The target is an Nlp family transcriptional regulator from Rhodospirillales.

Target sequence: MALANQHPEDVKAAVRKTGITLTALGIRAGIPGATVRKCLYTPCPKGNRVVADYLGLDLFALWPEWYDRDGNRLSSRSRKTSAARSAGHRQKAAAA

Starting antibody Fv, numbered sequentially along each chain: VH: EVQLQQSGPELVKPGASVKVSCKASGYTFTDYPLYWVKQNHGESLEWIAYIDTFNGDTFYNQKFQGKATVTLDKSSSTAFMHLNSLTSEDSAVYYCARIHGALGFWGQGTLVTVSA VL: QAVVTQESALTTSPGETVTLTCRSSTGAALDSYGVNWVQEKPDHLFSGLIGVLNYRAPGVPARFSGSLTGDKAVLTITGAQTEDEAIYFCALFDDGHLVFGGGTKLTVL

Computed backbone of the complex, before any changes:
């Protein structure tokens, strides 16, 4: 199965289930709320790390289209190619 | 090392109040909310309250509205839960807990015994 | 009543695979972002096992795994060990609220 990013609304909901909003998470991390929200739609390593750390996940678990298993950012060309090749098979995102 | 250190056991009479503390160490206190949980003598767990340690926002289980009040002292990295008008049904072990994806970090528990 | 229900007790043997179930009492779908598994060992020793997206908490042995189908979350212990004798709670996060299942007492004989 292709590995796909978690849907932005699912990530928002995951944070909200713990009792805070993405904006509140951003404020305590010193990141504007708009930036935290944008990081769900486009690679933004600082905002992406804040969300992943809060949820107790690695970056690959949330955004396999943007990051490799070591948390290194894929190039924009590589990210597009990886997502396209993976689209035929969806695998459960899991961290070791 | 993340630790949640709770205050010691309480033996009190019906009608009294107690204040349970939960001191956090090993992380930035305001980065994660805290959850308060009651463990009944039959081993069941009930959620009591949530507090956002950054802004002080609280949510209570409706069952504990009026019974429990949760507060903070950010300078000491400590959360408090005040239980009023105690009855024998309030005899339990009380925990604070913090998330890390899961409810991964728990205090050691505070035994409250209400006895005439 | 809890929104989720669990078996009250299960017995297994060392080396066996055992599954613990956490089912929505309303039949509503559970989702892997809100379901947690917590272990209680003797002397009130609580630790998180499984969290968001069925991730194992740090230090949790690989024999523990979580899965979710519809209204049912399952904790699987593949090759149970005697130290796994404990009480297991599922917990559901919902908008800052927590709902615990009744807990399953696992005996390993």
């Amino acid at each position: 199965m292709a590995l796909a990013n978690q849907h932005p609304e699912d990530v928002k909901a995951a944070v909200r289930k713990t009792g805070i909003t993405l904006t509140a998470l951003g404020i305590r991390a010193g990141i504007p709320g708009a930036t935290v929200r944008k990081c769900l739609y486009t690679p933004c390593p600082k905002g992406n790390r804040v969300v992943a750390d809060y949820l107790g996940l690695d970056l690959f678990a949330l955004w396999p289209e943007w990051y490799d298993r070591d948390g290194n950012r894929l190039s924009s060309r590589s990210r597009k190619t990886s997502a396209a090749r993976s689209a035929g098979h969806r695998q459960k995102a899991a961290a070791a | 090392e993340v630790q949640l250190q709770q205050s010691g056991p309480e033996l009190v009479k019906p009608g009294a109040s107690v204040k349970v503390s939960c001191k956090a160490s090993g992380y930035t206190f305001t980065d994660y909310p805290l959850y308060w949980v009651k463990q009944n003598h039959g081993e069941s767990l009930e959620w009591i309250a949530y507090i956002d340690t950054f802004n002080g926002d609280t949510f209570y289980n409706q069952k504990f509205q009026g019974k429990a009040t949760v507060t903070l002292d950010k300078s000491s990295s400590t959360a408090f839960m005040h239980l009023n008008s105690l009855t024998s049904e309030d005899s339990a072990v009380y925990y604070c807990a913090r998330i890390h994806g899961a409810l991964g970090f728990w205090g050691q528990g505070t035994l409250v015994t209400v006895s005439a | 009543q809890a929104v989720v229900t669990q078996e009250s007790a299960l017995t297994t043997s060392p080396g066996e695979t055992v599954t613990l179930t956490c089912r929505s009492s309303t039949g509503a779908a559970l989702d892997s972002y809100g379901v947690n598994w917590v272990q209680e060992k003797p002397d009130h020793l609580f630790s998180g096992l499984i969290g968001v997206l069925n991730y194992r908490a740090p230090g949790v042995p690989a024999r523990f795994s979580g899965s979710l189908t519809g209204d049912k979350a399952v904790l699987t212990i593949t090759g149970a060990q005697t130290e796994d004798e404990a009480i297991y709670f599922c917990a559901l996060f919902d908008d800052g609220h927590l709902v615990f299942g009744g807990g399953t007492k696992l005996t390993v004989l």

All structures and binding effects described here are computed, and none has been measured.

Round 1 makes the substitution light L53->F in CDR-L2, and computed binding goes up. The leucine lies against target Q6 and L57, whereas the phenylalanine keeps Q6 and reaches D10, A14 and L62, probably because a broad ring covers more of these helices. The pose also shifts, and heavy Y50 takes over from heavy Y35 in hydrogen bonding to the target T18 backbone. This design becomes the baseline, the running best against which the next round is compared.

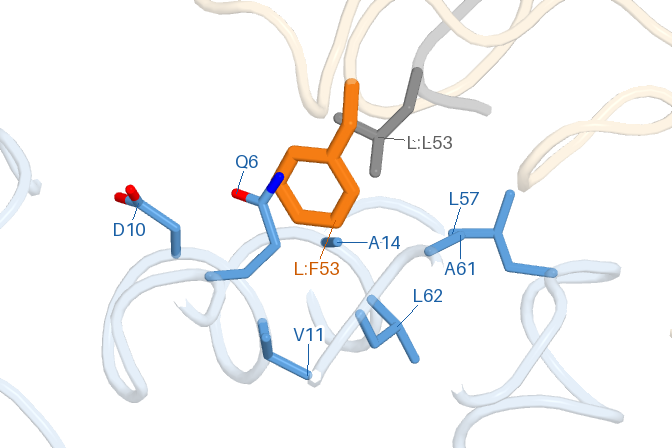
Light L53->F near target Q6, D10, A14 and L62, with the old side chain gray, the new one orange and the target blue. Here and below, any dashes link polar atoms that lie close in one sampled model; the text goes by what most predictions agree on, which may be fewer bonds.

In round 2, light Y33->M in CDR-L1 gives higher predicted affinity and joins the baseline. Both side chains rest on target D10, A13, A14 and K17, and heavy Y50 picks up a contact with target G19. A flexible methionine may fit the helix face better than a rigid ring, though the contacts hardly explain the gain.

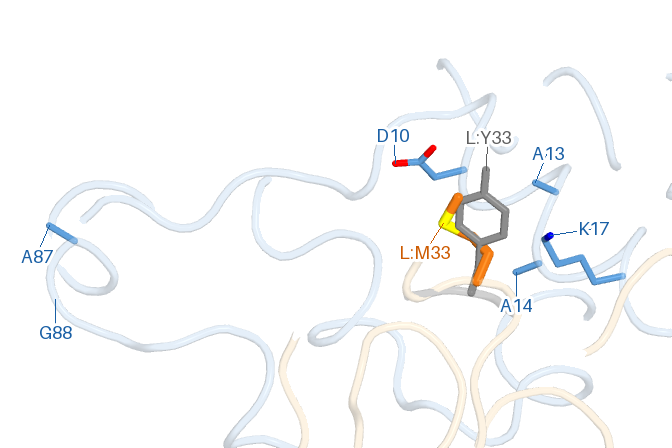
Light Y33->M with target D10, A13, A14 and K17.

Round 3 tries heavy H100->Q in CDR-H3, and computed binding stays about level. Like histidine, glutamine touches target T18 and Y54 and hydrogen bonds to the Y54 backbone. Either polar side chain seems able to do the job, and the baseline keeps histidine.

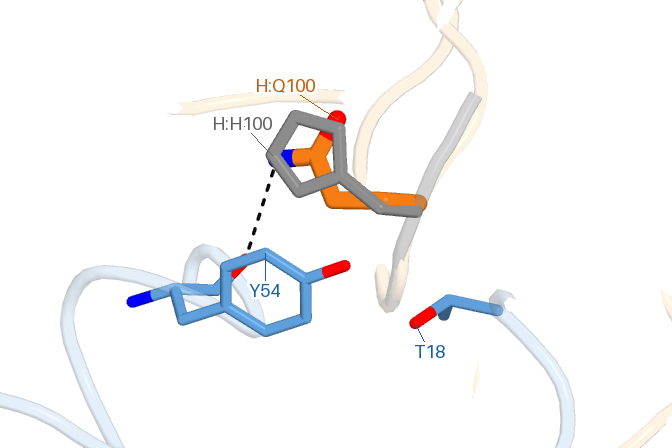
Heavy H100->Q beside target T18 and Y54.

Round 4 combines heavy D52->N, heavy G101->K and light Y55->N, and the set is disfavored by the calculation. Neutralizing heavy D52 in CDR-H2 removes its salt bridge with target R28. The lysine meets target G56, while nearby heavy A102 loses its backbone hydrogen bond to target L55. In CDR-L2, the asparagine retains only target L57, giving up the tyrosine's contacts with A61 and the target's C-terminal tail. The loss cannot be assigned to any one substitution.

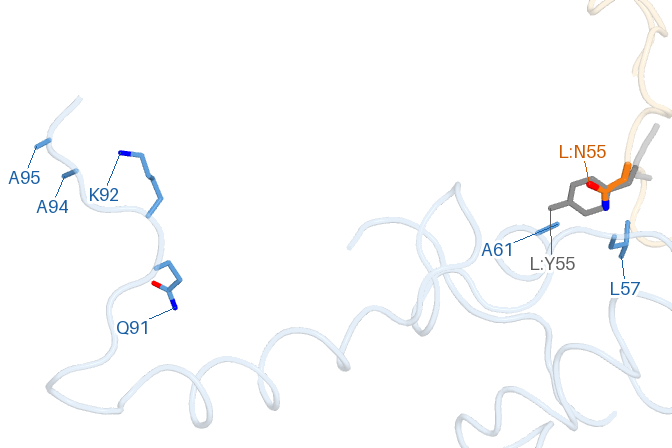
Light Y55->N with target L57, A61, Q91, A94 and A95.

With heavy F54->L in round 5, predicted affinity is lower. The CDR-H2 phenylalanine covers target I27 and R28, but leucine reaches only R28. The ring's extra reach appears to matter, and a new hydrogen bond from the heavy T30 backbone to target R28 does not compensate.

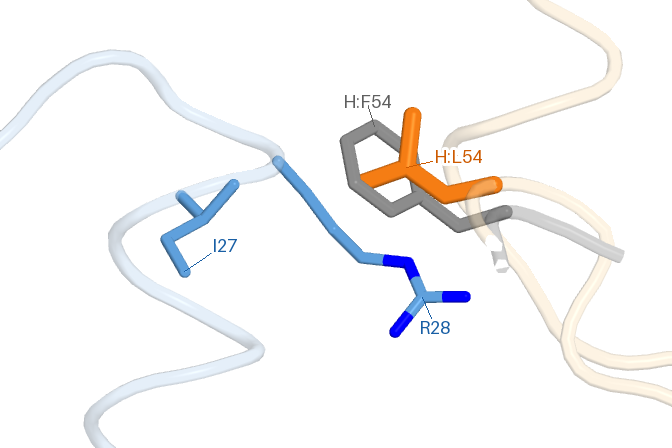
Heavy F54->L next to target I27 and R28.

Round 6 introduces light G34->S in CDR-L1, which is computed to be unfavorable. Glycine only grazes target K17, while serine presses against it. The added contact may crowd the lysine, or the loop may need glycine's backbone freedom.

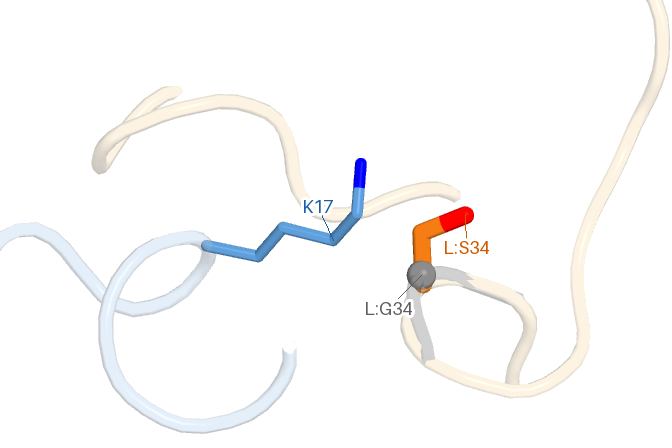
Light G34->S beside target K17.

In round 7, heavy Y35->G, Y50->W and D52->F together send computed binding sharply down. Glycine gives up the light contact of heavy Y35 with target K17 and T18. Tryptophan lacks the hydroxyl of heavy Y50 and loses its hydrogen bonds to the target T18 and G19 backbone. Phenylalanine lies against target I20 and R28 but cannot form a salt bridge. Trading polar anchors for bulk is a plausible cause, although the effects are not separated.

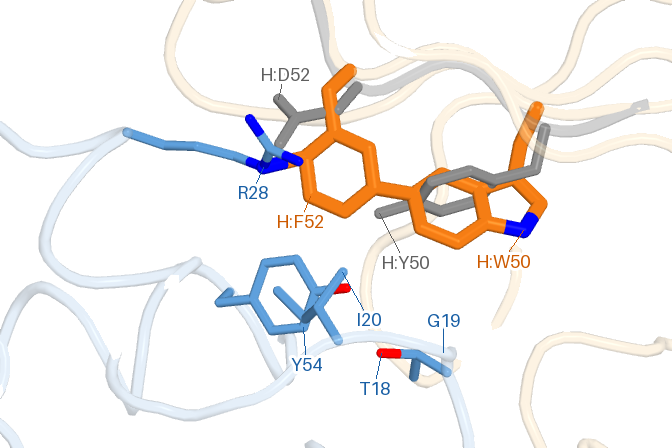
Heavy Y50->W and D52->F near target T18, G19, I20 and R28, with the old binder laid onto the new pose.

Round 8 brings heavy Y35->N, heavy G101->D and light G96->L, and predicted affinity is much lower. Beforehand, the heavy residues sit at the edge of target T18, and light G96 in CDR-L3 makes a backbone hydrogen bond with target K17. The variant cannot be placed reliably on the target, so its contacts offer no explanation.

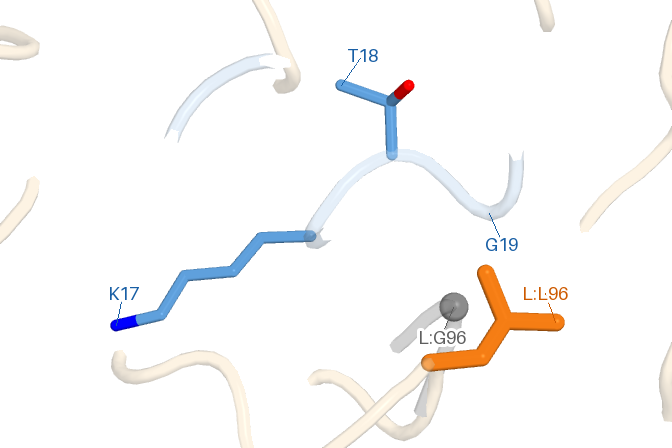
Light G96->L with target K17, T18 and G19.

Heavy P33->S, light M33->Y and light G34->H make up round 9 and are strongly disfavored by the calculation. Serine loses the CDR-H1 proline's contact with target Y54. The tyrosine touches the same residues as methionine but undoes the substitution from round 2. Histidine hydrogen bonds to target K17, yet fills a position where even serine is unfavorable. Heavy H100 and A102 also lose their hydrogen bonds to the target backbone. All three substitutions may contribute.

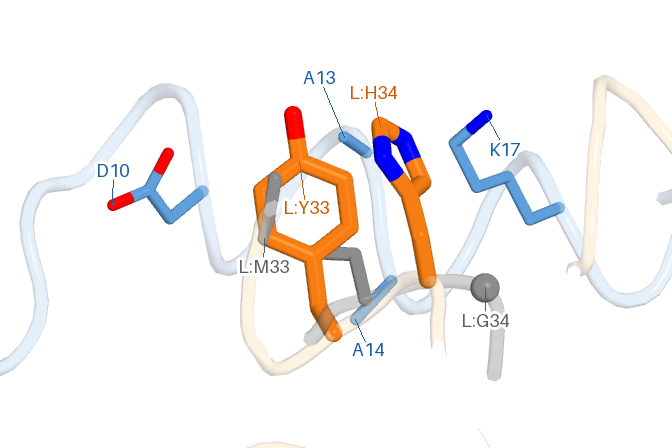
Light M33->Y and G34->H with target D10, A13, A14 and K17.

For round 10, heavy D31->N, heavy D52->S and light Y55->F are computed to be highly unfavorable. The antibody adopts a different pose, with heavy N31 in CDR-H1 meeting target D70, G71 and N72, where the aspartate had skimmed R28 and Y54. The salt bridge to target R28 is gone, and light F55 keeps only target A61. With the whole pose changed, no single cause stands out.

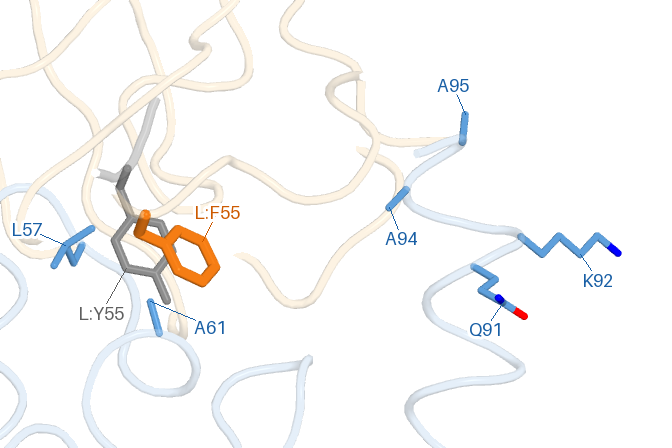
Light Y55->F with target L57, A61, Q91, A94 and A95.

Round 11 tests light F93->L in CDR-L3, and predicted affinity is essentially unchanged. Leucine keeps the ring's contact with target K17 and adds T18, while light D94 gains a salt bridge to target K17. The position does not seem to need an aromatic ring, but the added contacts bring no clear benefit, and the baseline stands.

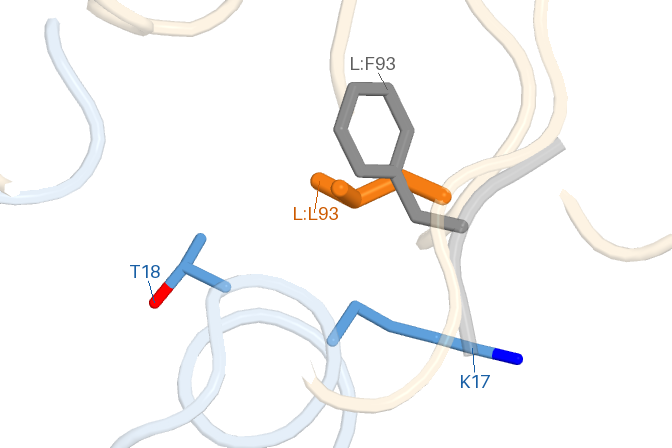
Light F93->L beside target K17 and T18.

Light Y55->L, in round 12, is computed to be roughly neutral and is not carried forward. Leucine holds on to target L57 but drops the tyrosine's contacts with target A61, A94 and A95 and its hydrogen bonds to the A61 and Q91 backbone. Those interactions look dispensable, or are offset by rearranged heavy chain contacts. Their loss alone is therefore unlikely to explain rounds 4 and 10.

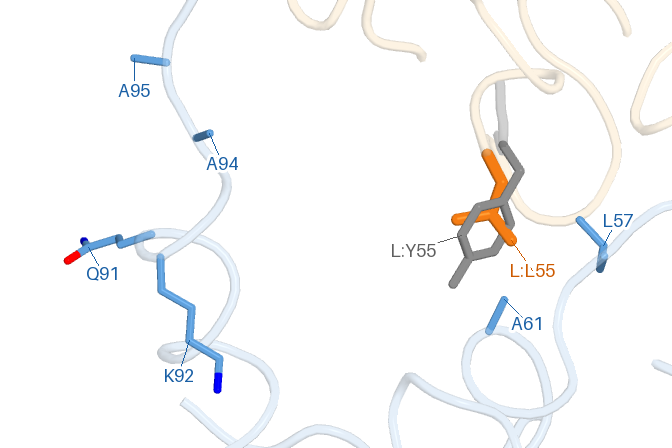
Light Y55->L with target L57, A61, Q91, A94 and A95.

Computed binding goes down in round 13 with heavy L103->F. The CDR-H3 leucine rests on target G56, whereas phenylalanine finds no lasting contact with the target. The ring may be too bulky to sit in the same place.

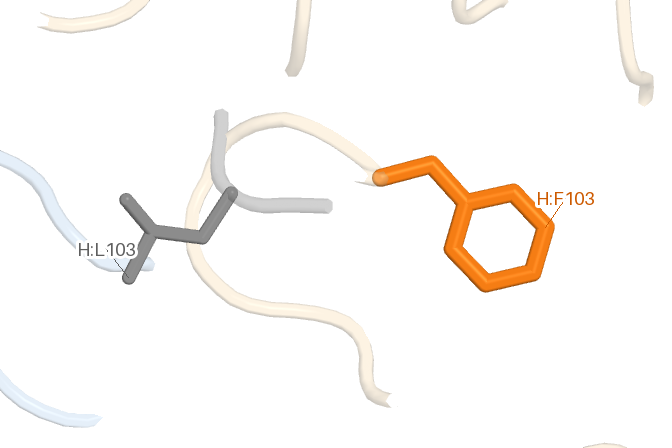
Heavy L103->F, with the old binder laid onto the new pose and no target residue close enough to be drawn.

Round 14 makes light G96->D, and the calculation disfavors it. The glycine's backbone hydrogen bond with target K17 disappears, and aspartate merely brushes target G19. A side chain here probably disturbs the close approach of the backbones, which would also fit round 8.

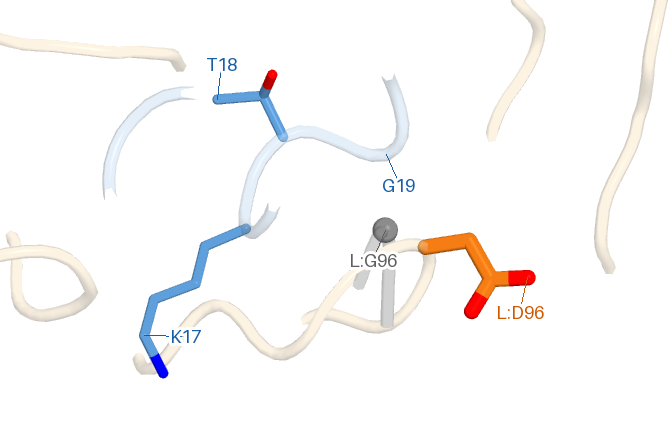
Light G96->D near target K17, T18 and G19.

In round 15, heavy F54->E lowers predicted affinity by a large margin. Glutamate touches target R28 without forming a salt bridge and loses I27. Leucine also loses I27 but costs less, which suggests that this site wants a nonpolar surface despite the arginine's charge.

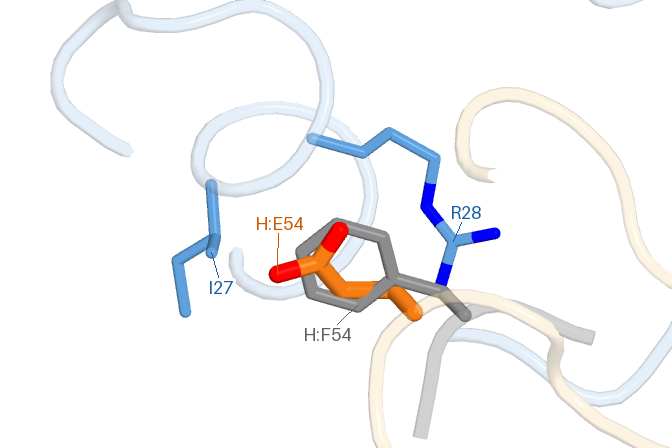
Heavy F54->E next to target I27 and R28.

Round 16 joins heavy H100->Q, heavy L103->N and light F93->L, and computed binding goes up. Glutamine preserves the histidine's contacts with target T18 and Y54. Asparagine replaces the leucine's firm contact with target G56 by a loose approach to Y54, L55 and G56. Light L93 again adds target T18, and light D94 again pairs with target K17. Heavy H100->Q and light F93->L are each neutral alone, so the gain may come from the asparagine or from the combination, but heavy L103->N is never tried by itself. All three enter the baseline.

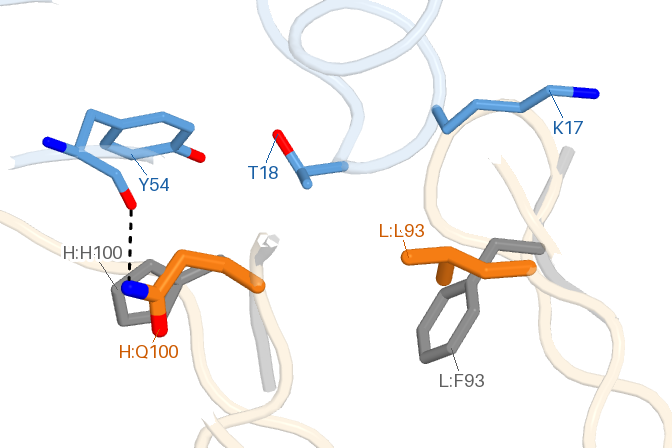
Heavy H100->Q and light F93->L with target K17, T18 and Y54.

With light F53->S in round 17, predicted affinity is lower. Serine keeps none of the ring's contacts with target Q6, D10, A14 and L62. Together with round 1, this suggests that the patch rewards a large hydrophobic side chain.

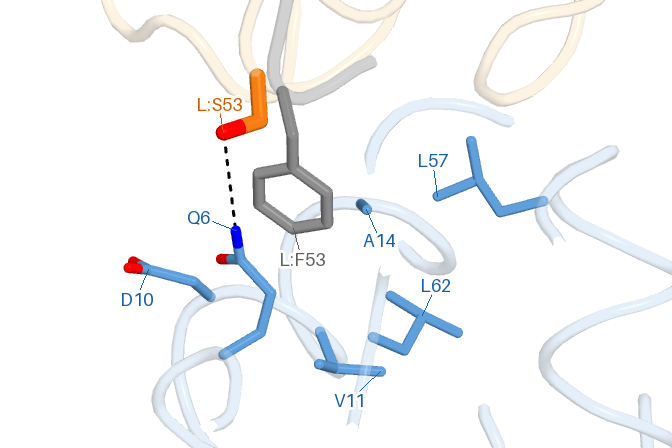
Light F53->S with target Q6, D10, A14 and L62.

Round 18 tries light V52->L in CDR-L2, which is computed to be unfavorable. Valine touches only target L57, and leucine extends to A14 and L55 as well. However, light F53 loses target A14, heavy Q100 loses target T18, and the backbone hydrogen bond to target L55 moves from heavy A102 to G101. The longer side chain appears to displace its neighbors.

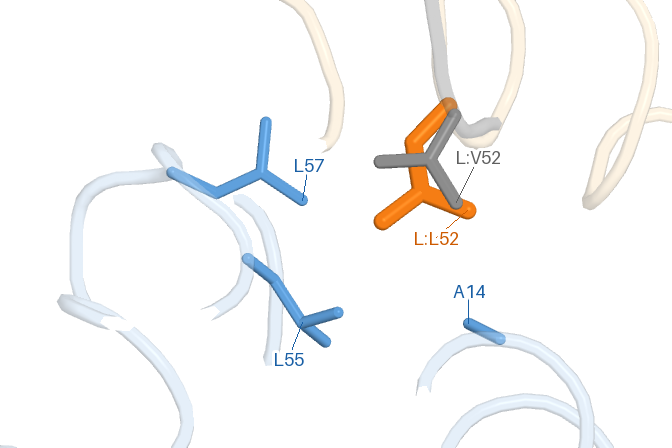
Light V52->L among target A14, L55 and L57.

The best design overall is the baseline from round 16, carrying light Y33->M, L53->F and F93->L with heavy H100->Q and L103->N. Its predicted affinity is much higher than that of the starting antibody, and its interface is modelled with confidence.

Final sequence: VH: EVQLQQSGPELVKPGASVKVSCKASGYTFTDYPLYWVKQNHGESLEWIAYIDTFNGDTFYNQKFQGKATVTLDKSSSTAFMHLNSLTSEDSAVYYCARIQGANGFWGQGTLVTVSA VL: QAVVTQESALTTSPGETVTLTCRSSTGAALDSMGVNWVQEKPDHLFSGLIGVFNYRAPGVPARFSGSLTGDKAVLTITGAQTEDEAIYFCALLDDGHLVFGGGTKLTVL

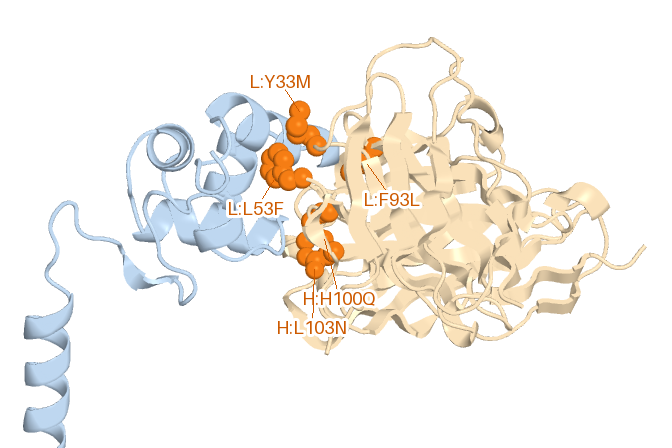
The whole final complex, with the target pale blue, the binder pale orange and the side chains that differ from the start as orange spheres.

Against this target, the predictions favor hydrophobic side chains of well-matched size: phenylalanine at light 53 over target Q6, D10, A14 and L62, methionine at light 33 along the helix from target D10 to K17, and a compact valine at light 52 against target L57. Heavy 54 does best as phenylalanine across target I27 and R28. Light 55 and 93 accept either their original ring or leucine, and heavy 100 accepts histidine or glutamine beside target Y54, which heavy Y32 and P33 also cover.

The favored design meets the target's basic residues with aspartates: light D31 and D94 at target K17, light D95 at target R16, and heavy D52 at target R28. Heavy Y50 and A102 hydrogen bond to the target backbone at T18 and L55. These polar contacts look worth keeping, although none of these residues is substituted alone. The calculations argue against replacing the glycines at light 34 and 96, enlarging light 52 or heavy 103, shrinking light 53, or putting an acidic side chain at heavy 54.